# Nanobody edits against acyl carrier protein phosphodiesterase

The target was acyl carrier protein phosphodiesterase from Alteromonadaceae.

Target sequence: MNYLAHIHLAHITDTSMLGNFFGDFVKGSDLSHLNDEHQLGIQLHRRIDSYTDSHAQVKALRALFPKSIRRMSGIVIDIYFDHLLCANWAQFTDRELDKLLGHFYAEVEQYPHSISERFQQVREGLLTHRWLSDYQYAESCERSFLQIERRLGHRVLFANEAIEFIQHNEQELQSSFLAFYPELIEFSHAKVEELVHKQSRI

Starting nanobody, numbered sequentially rather than by an antibody scheme: EVQLVESGGGLVQAGGSLRLSCAASGFDVDEYGTGWYRQAPGKQRVVVASIFGDIPTNYPDSVKGRFTISRDNAKNTVYLQMNSLKPEDTAVYYCAKFSGLSESATHWGQGTQVTVSS

The two are predicted to dock like this:
């Protein structure tokens, strides 16, 4: 899943939004330099990503992608699902998007430690431009795809084909999201129960 | 089910070379980030090489120029070529699958022991 989905899932499971966000930046199995709430958030983030990648709905969507961009299909789906989460926001949470994101930005701003150079770059962009709410507009996905192309040194060009795929498969993407995301929510609740038990035994 | 099976570890003299293999199943190595981690005795597990598709994405300075990550899509296998081995390269080497470009591992192999004698 992409940034917004992890923040949303952290909120509805009463786990750290900042800890879940760290899952994209903290590498390796050793989390001992982080507090217990952030460790739990990273562990949940990793389990969400593993569940998503193995889910039948997600696998079926990846198989629809042109072979030329199929390696990028997971990334394209994750980003577009953040848009679909915004478009269906009221179905999945009782809190306004801008309120939730305001709390998240405050946590990011108040965090005093460097996690990585990549984290500091993303943190700066998030706090300056507050771009997470831009996912409510499908056009924001193109910006994300172009940024990933730059991050890969333009060695993988996929953005134009990904947008064309989305335009031709909007119904399948929406139907798969609406079938998938409630199951991901249920999984996330069950996984938090398991992880909290494991943490208290240590 | 995602499985990662490492092989090619062993005992080698300093200055020698080894090639590690990671046979992957349950996912395509072309569609996900993959990499190699190592854990020295009493140390934390750390990344030593990562790749997305056919593009190497990370080498820490301690192995840069000596280690090369690669893949073979037809065999669904990831490789680590380790040259100019040093005693400090002694570790258990783990293959890992990532969900995206973050190098945050979602799955691990069982590991293969590499021992470099002086």
């Amino acid at each position: 899943m992409n940034y917004l989905a992890h923040i949303h899932l952290a909120h509805i499971t009463d786990t750290s939004m900042l800890g879940n966000f760290f899952g994209d930046f903290v590498k390796g199995s050793d989390l001992s330099h982080l507090n217990d709430e952030h460790q739990l958030g990273i562990q949940l983030h990793r389990r969400i990503d593993s569940y998503t990648d193995s889910h039948a709905q997600v696998k079926a969507l990846r198989a629809l992608f042109p072979k030329s961009i199929r390696r990028m299909s997971g990334i394209v789906i994750d980003i577009y699902f953040d848009h679909l989460l915004c478009a269906n926001w009221a179905q999945f949470t009782d809190r306004e998007l801008d309120k939730l994101l305001g709390h998240f930005y405050a946590e990011v701003e108040q965090y005093p430690h460097s996690i990585s150079e990549r984290f500091q770059q993303v943190r700066e962009g998030l706090l300056t431009h507050r771009w997470l709410s831009d996912y409510q507009y499908a056009e924001s996905c193109e910006r994300s795809f172009l940024q990933i192309e730059r991050r890969l040194g333009h060695r993988v060009l996929f953005a134009n084909e990904a947008i064309e795929f989305i335009q031709h498969n909007e119904q399948e993407l929406q139907s798969s999201f609406l079938a998938f995301y409630p199951e991901l929510i249920e999984f996330s609740h069950a996984k938090v129960e398991e992880l909290v038990h494991k943490q208290s035994r240590i | 089910e995602v499985q990662l099976v490492e092989s090619g570890g062993g005992l080698v003299q300093a200055g020698g070379s080894l090639r590690l293999s990671c046979a992957a199943s349950g996912f395509d190595v072309d569609e996900y980030g993959t990499g190699w981690y190592r854990q020295a005795p009493g140390k934390q597990r750390v990344v030593v090489a990562s790749i997305f598709g056919d593009i190497p994405t990370n080498y820490p300075d301690s192995v840069k120029g000596r280690f090369t990550i690669s893949r073979d899509n037809a065999k669904n296998t990831v490789y680590l070529q380790m040259n100019s081995l040093k005693p400090e390269d002694t570790a258990v080497y783990y293959c890992a699958k990532f969900s995206g470009l973050s190098e945050s591992a979602t799955h691990w192999g069982q590991g293969t022991q590499v021992t470099v004698s002086s």

All structures and effects on binding were computed predictions, not measurements.

## CDR3 and the neighboring loops

Trial 1 made D30→Y in CDR1 and L101→Q in CDR3. Binder D30 had grazed target R71, while L101 had rested against target I75, R151 and L152, with a backbone hydrogen bond to R151. Applied to the starting design, the pair was predicted to strongly disfavor binding and was dropped. The variant could not be placed reliably. A polar amide probably suited leucine's largely nonpolar site poorly, though the tyrosine may have contributed.

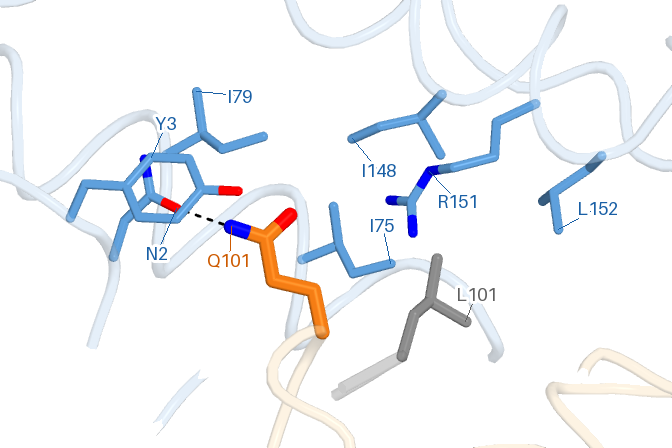
L101→Q near target I75, I148, R151 and L152, with the old side chain gray, the new one orange and target residues blue. Dashes in these pictures mark polar contacts in a single prediction; a bond that most other predictions lack is treated as absent in the text.

Trial 2 made S99→N and S102→G in CDR3. S99 had touched target D49 and hydrogen-bonded to target D53, and S102 had lain against target D24. The modelled interaction suffered greatly, so the starting design remained the current lead. No dependable binding arrangement emerged. Asparagine may have been too long to replace the serine's hydrogen bond, or glycine may have loosened the loop.

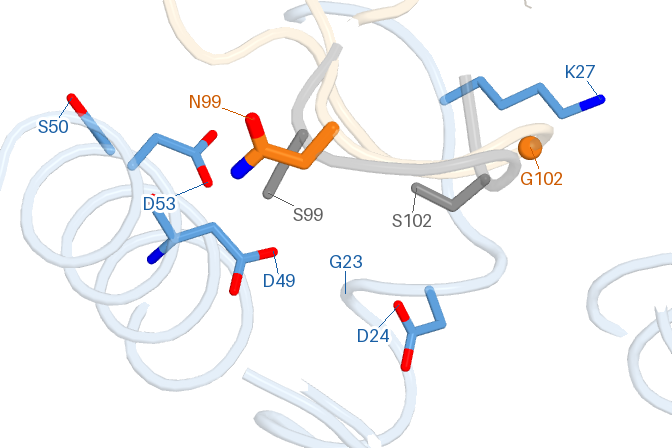
S99→N and S102→G laid onto the earlier design's pose, near target D24, D49 and D53.

Trial 3 combined Y32→F in CDR1 with I55→V in CDR2. Y32 had leaned on target D53 and R62, and I55 on target R155. When these edits were introduced, predicted binding improved, and the variant became the current lead. F32 kept the same partners without the hydroxyl, and the smaller V55 met target V156 as well as R155, although binder S104 lost a hydrogen bond to target R46. Trimming either side chain might have eased the fit.

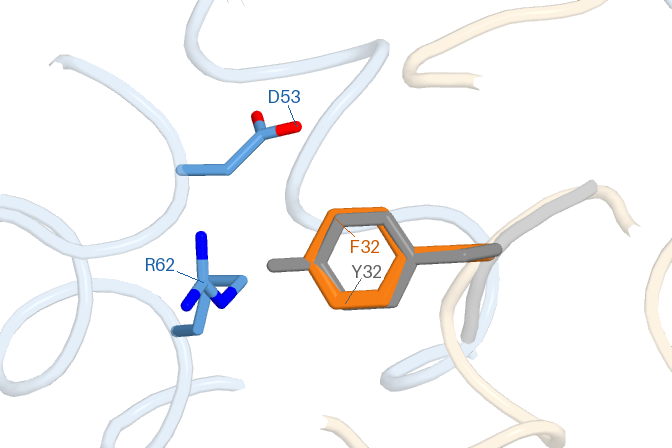
Y32→F beside target D53 and R62.

Trial 4 made D54→P in CDR2 and S99→D in CDR3. D54 had formed a salt bridge with target R71, and S99 had engaged target D49 and D53. Applied to the current lead, the edits heavily disfavored predicted binding and were discarded. The complex was too uncertain to read. Likely costs were the removal of a charge pair and the arrival of a carboxylate beside the target's aspartates.

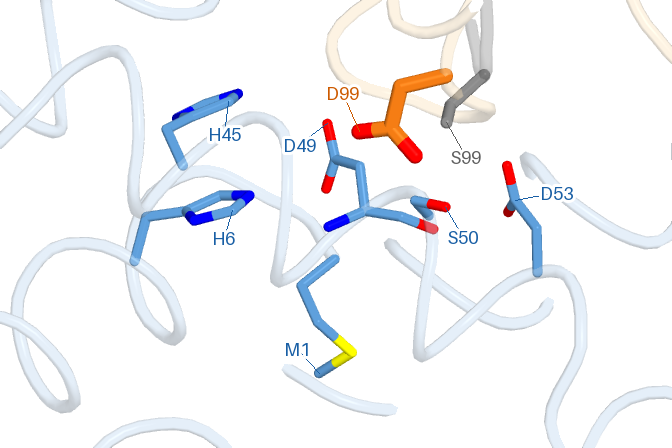
S99→D laid onto the earlier design's pose, near target D49, S50 and D53.

Trial 5 paired the reversion F32→Y with E103→G in CDR3. F32 had contacted target D53 and R62, and E103 had made a salt bridge with target K27. The predicted interaction suffered badly, and neither edit was kept. No trustworthy placement was found. Because tyrosine had been tolerated in the starting design, suspicion fell more on glycine, which removed a charge and could make the loop more flexible.

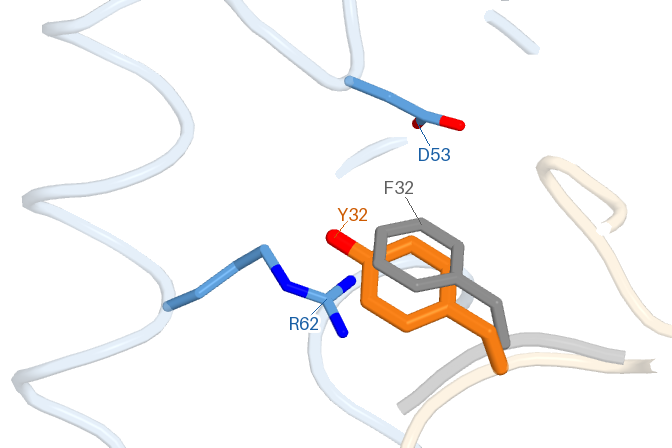
F32→Y beside target D53 and R62.

## The bases of CDR1 and CDR3

Trial 6 made T34→M in CDR1 and A105→P in CDR3. T34 had had no consistent target contact, and A105 had just brushed target R46. With both introduced, computed binding improved, giving a new current lead. M34 still lacked a steady partner, and P105 only skimmed target K27 and R46. Elsewhere, binder D30 gained a salt bridge with target R71 and binder Y37 a hydrogen bond to the backbone of target K27, while binder W108 left target G28. The benefit looked indirect, perhaps from proline stiffening CDR3 or methionine filling space beneath the loops.

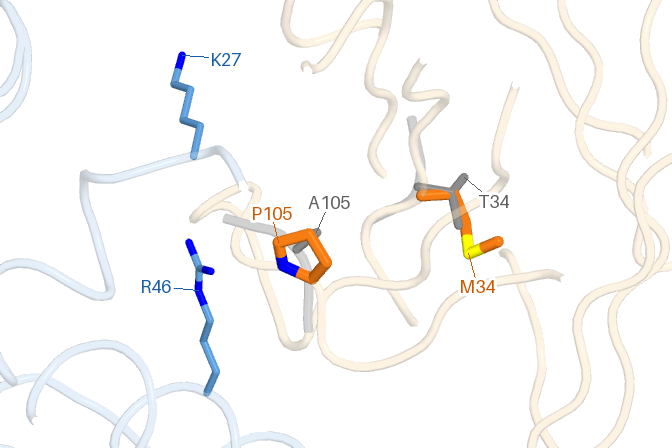
A105→P and T34→M, shown with target K27 and R46.

Trial 7 made K97→E and H107→A at the ends of CDR3. K97 had formed a salt bridge with target D53, and H107 had lightly touched target S50. Applied to the current lead, the pair was predicted to strongly disfavor binding and was set aside. The variant had no reliable position on the target. Charge reversal was the likelier cause, since it would turn attraction to target D53 into repulsion.

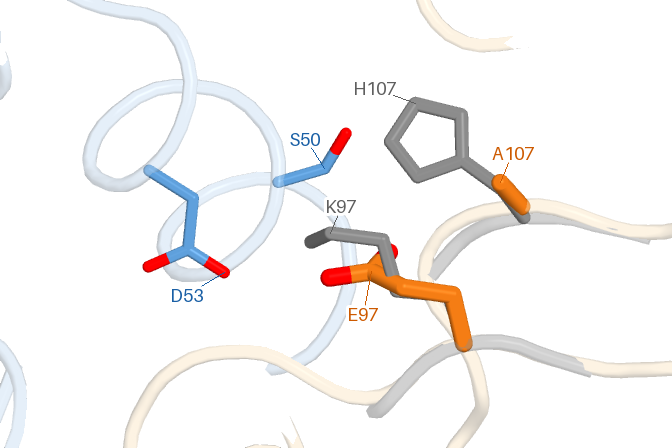
K97→E and H107→A laid onto the earlier design's pose, near target S50 and D53.

## Around target R71 and M72

Trial 8 made E31→T in CDR1 and D54→Q in CDR2. E31 had held target R62 by a salt bridge and a backbone hydrogen bond. D54 had paired with target R71 and made a backbone hydrogen bond to target R155. The modelled interaction suffered severely, and the current lead stood. T31 merely grazed target R70 and R71, Q54 grazed target R71 and R155, and binder F32 came away from target R62. Neutral side chains apparently could not replace the acids on this arginine-rich surface.

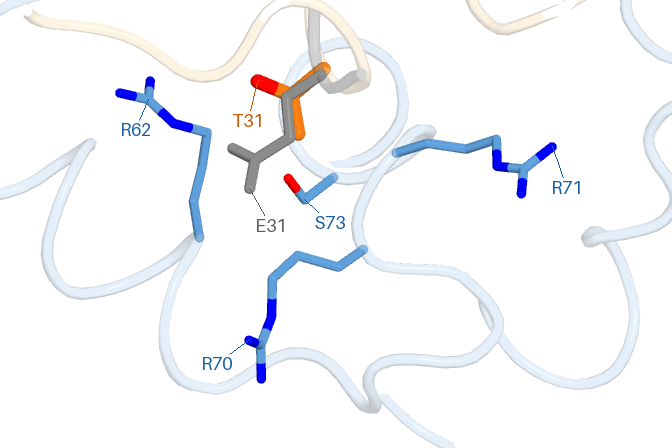
E31→T near target R62, R70 and R71.

Trial 9 made F52→D and N58→E in CDR2. F52 had sat against target R71, M72 and I75, while N58 had scarcely reached target K27. When the edits were introduced, predicted binding declined steeply, and both were dropped. No credible complex remained to inspect. Aspartate probably could not stand in for an aromatic ring on methionine and isoleucine, even with an arginine nearby.

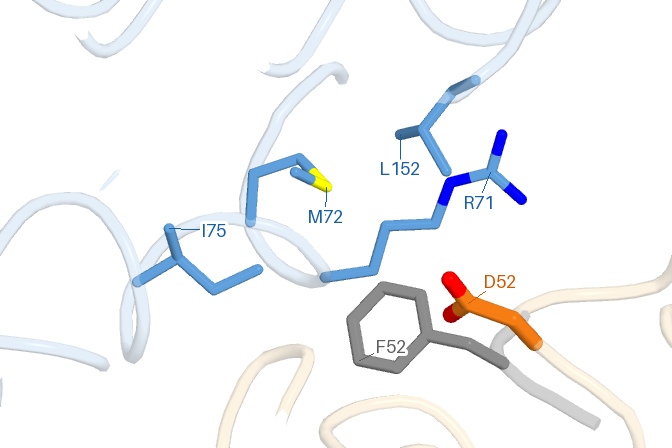
F52→D near target R71, M72, I75 and L152.

## The CDR3 serines and the surface near target L152

Trial 10 made T57→D in CDR2 and S102→T in CDR3. T57 had brushed target L152, and S102 had rested on target D24. Applied to the current lead, these edits greatly disfavored computed binding and were not kept. Neither new residue held a steady contact. Binder L101 gained target I148, but CDR1 lost its salt bridge to target R71, along with its backbone hydrogen bond and ring contact to target R62. A charge near leucine, or an added methyl in a tight loop, may have shifted the binder.

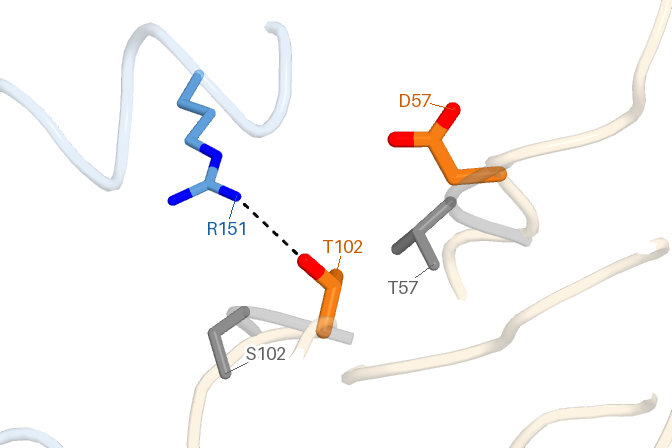
S102→T and T57→D with target R151, the old binder laid onto the new pose.

Trial 11 made D30→Q in CDR1 and S104→N in CDR3. Binder D30 had formed a salt bridge with target R71. S104 had hydrogen-bonded to the backbone of target G23 and, once again, to target R46. The predicted interaction suffered greatly, leaving the current lead unchanged. Q30 only skimmed the arginine, and N104 kept target G23 but traded R46 for D49. Binder E31 and Y37 also lost hydrogen bonds, and binder T106 left target D49. Both the missing charge and the longer side chain at 104 were plausible causes.

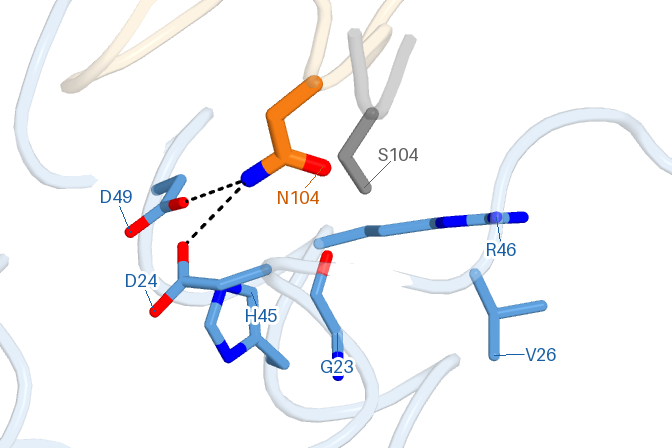
S104→N near target G23, R46 and D49.

Trial 12 made G53→A and T57→M in CDR2. Binder G53 had been in marginal contact with target R71, and T57 with target L152. When the pair was introduced, predicted binding improved, and this became the current lead. A53 settled against target R71 and M57 against target L152, while binder F52 gained target L152 and binder L101 gained target I148. The added nonpolar bulk seemed to fill gaps, consistent with the poor showing of the variant carrying aspartate at 57, though neither edit was tested alone.

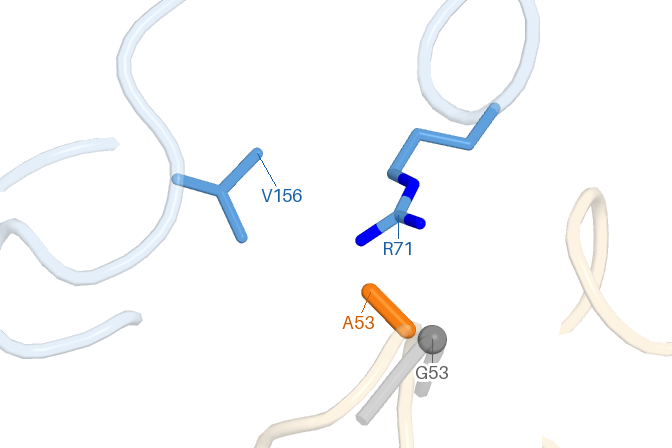
G53→A near target R71 and V156.

## Aromatic positions and the far side of CDR3

Trial 13 made F32→Y and F52→W. F32 had lain against target D53 and R62, and F52 against target M72, I75 and L152. Applied to the current lead, the edits were predicted to strongly disfavor binding and were discarded. W52 kept the same partners, but Y32 lost target R62 and binder D30 lost its salt bridge with target R71. Either enlarged side chain may have nudged CDR1 out of place, although tyrosine had reached target R62 in the starting design.

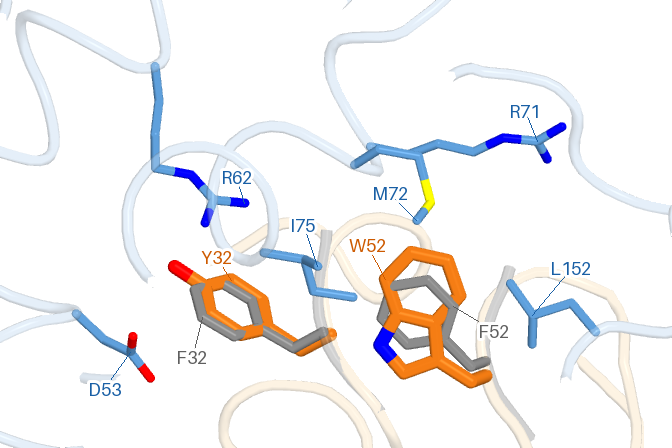
F52→W and F32→Y near target D53, R62, M72, I75 and L152.

Trial 14 made E103→M and S104→T. E103 had rested against target K27, and S104 had hydrogen-bonded to target G23 and R46. The modelled interaction suffered, and the current lead was retained. M103 hardly reached the lysine, T104 touched target D24 without the serine's hydrogen bonds, and binder F32 lost target R62. Threonine's branch may have misdirected its hydroxyl, and methionine offered no charge to attract lysine.

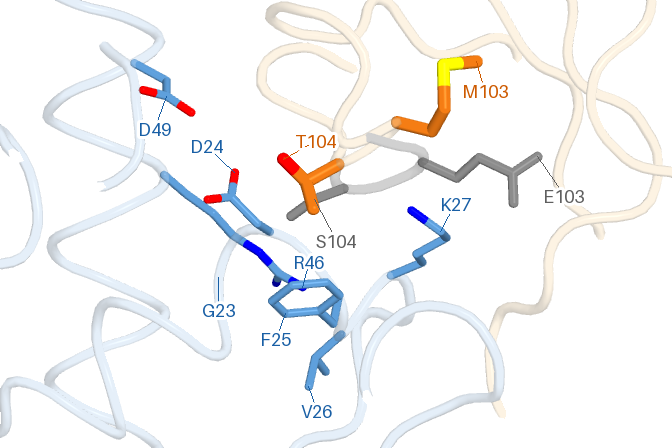
S104→T and E103→M near target G23, D24, K27 and R46.

Trial 15 made S104→W and P105→Y. S104 had bonded to target G23 and R46, while P105 had grazed target G28 and R46. When these edits were introduced, computed binding declined sharply, and neither was carried forward. W104 lay against target G28, S29 and R46 without the hydrogen bonds, Y105 found no steady partner, and binder D30 lost its salt bridge with target R71. As with asparagine and threonine, a larger residue at 104 seemed unable to reproduce serine's geometry, and losing proline may have added to the cost.

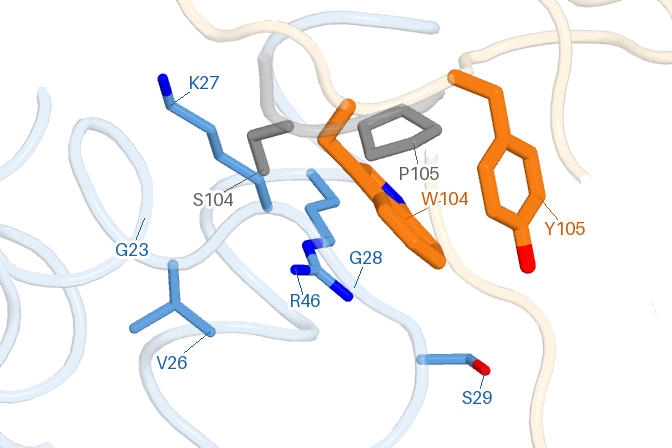
S104→W and P105→Y near target G23, G28, S29 and R46.

Trial 16 made D54→W and H107→Y. D54 had made a salt bridge with target R71 and a backbone hydrogen bond to target R155, and H107 had hydrogen-bonded to target S50. Applied to the current lead, the pair disfavored predicted binding and was dropped. Y107 preserved the histidine's contacts, whereas W54 spread over target R71, R155 and V156 without the aspartate's polar bonds. The broader contact probably did not repay their loss.

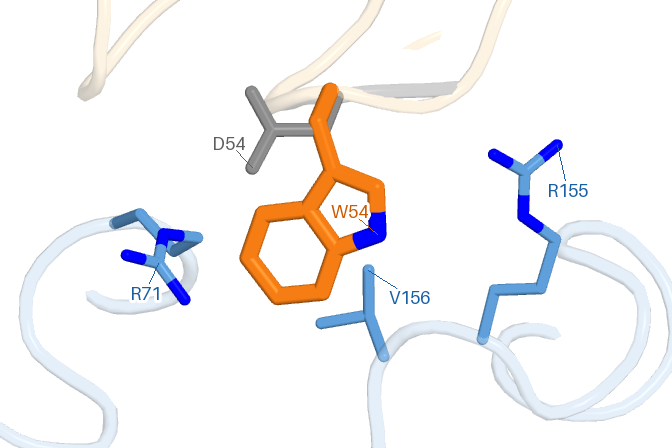
D54→W near target R71, R155 and V156.

## The whole interface

The best design came from trial 12 and carried Y32→F, T34→M, G53→A, I55→V, T57→M and A105→P. It was predicted to bind far better than the start, with a confidently modelled interface.

Final sequence: EVQLVESGGGLVQAGGSLRLSCAASGFDVDEFGMGWYRQAPGKQRVVVASIFADVPMNYPDSVKGRFTISRDNAKNTVYLQMNSLKPEDTAVYYCAKFSGLSESPTHWGQGTQVTVSS

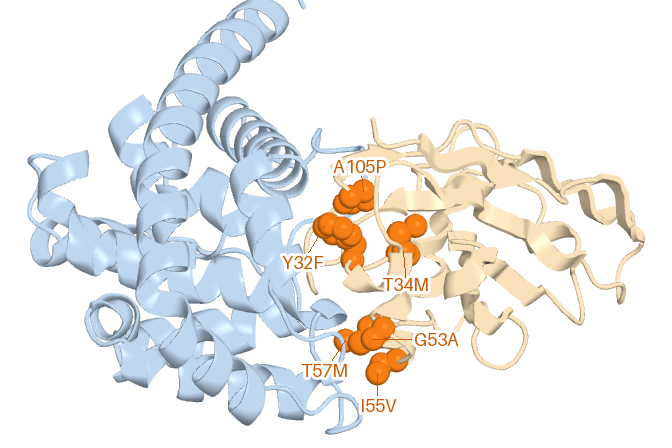
The whole final complex, with the target pale blue, the binder pale orange and side chains that differ from the start as orange spheres.

Because edits came in pairs, preferences at single positions remained inferences. The predictions favored charges matched to the local surface: acids at binder 30, 31 and 54 toward the target's arginines, glutamate at 103 beside target K27, and lysine at 97 opposite target D53. On the nonpolar patch of target M72, I75, I148 and L152, they favored binder F52, M57 and L101, with the small A53 and V55 alongside. They also favored phenylalanine at 32, small polar serines at 99, 102 and 104, and the pairing of M34 with P105, probably as loop support.

The changes to avoid, by these predictions, were neutralizing or reversing the paired charges, putting polar groups on the nonpolar patch, replacing the CDR3 serines, adding glycine to that loop, and introducing tryptophan at 52, 54 or 104. The favored edits were modest nonpolar adjustments that left the charged residues and serines in place.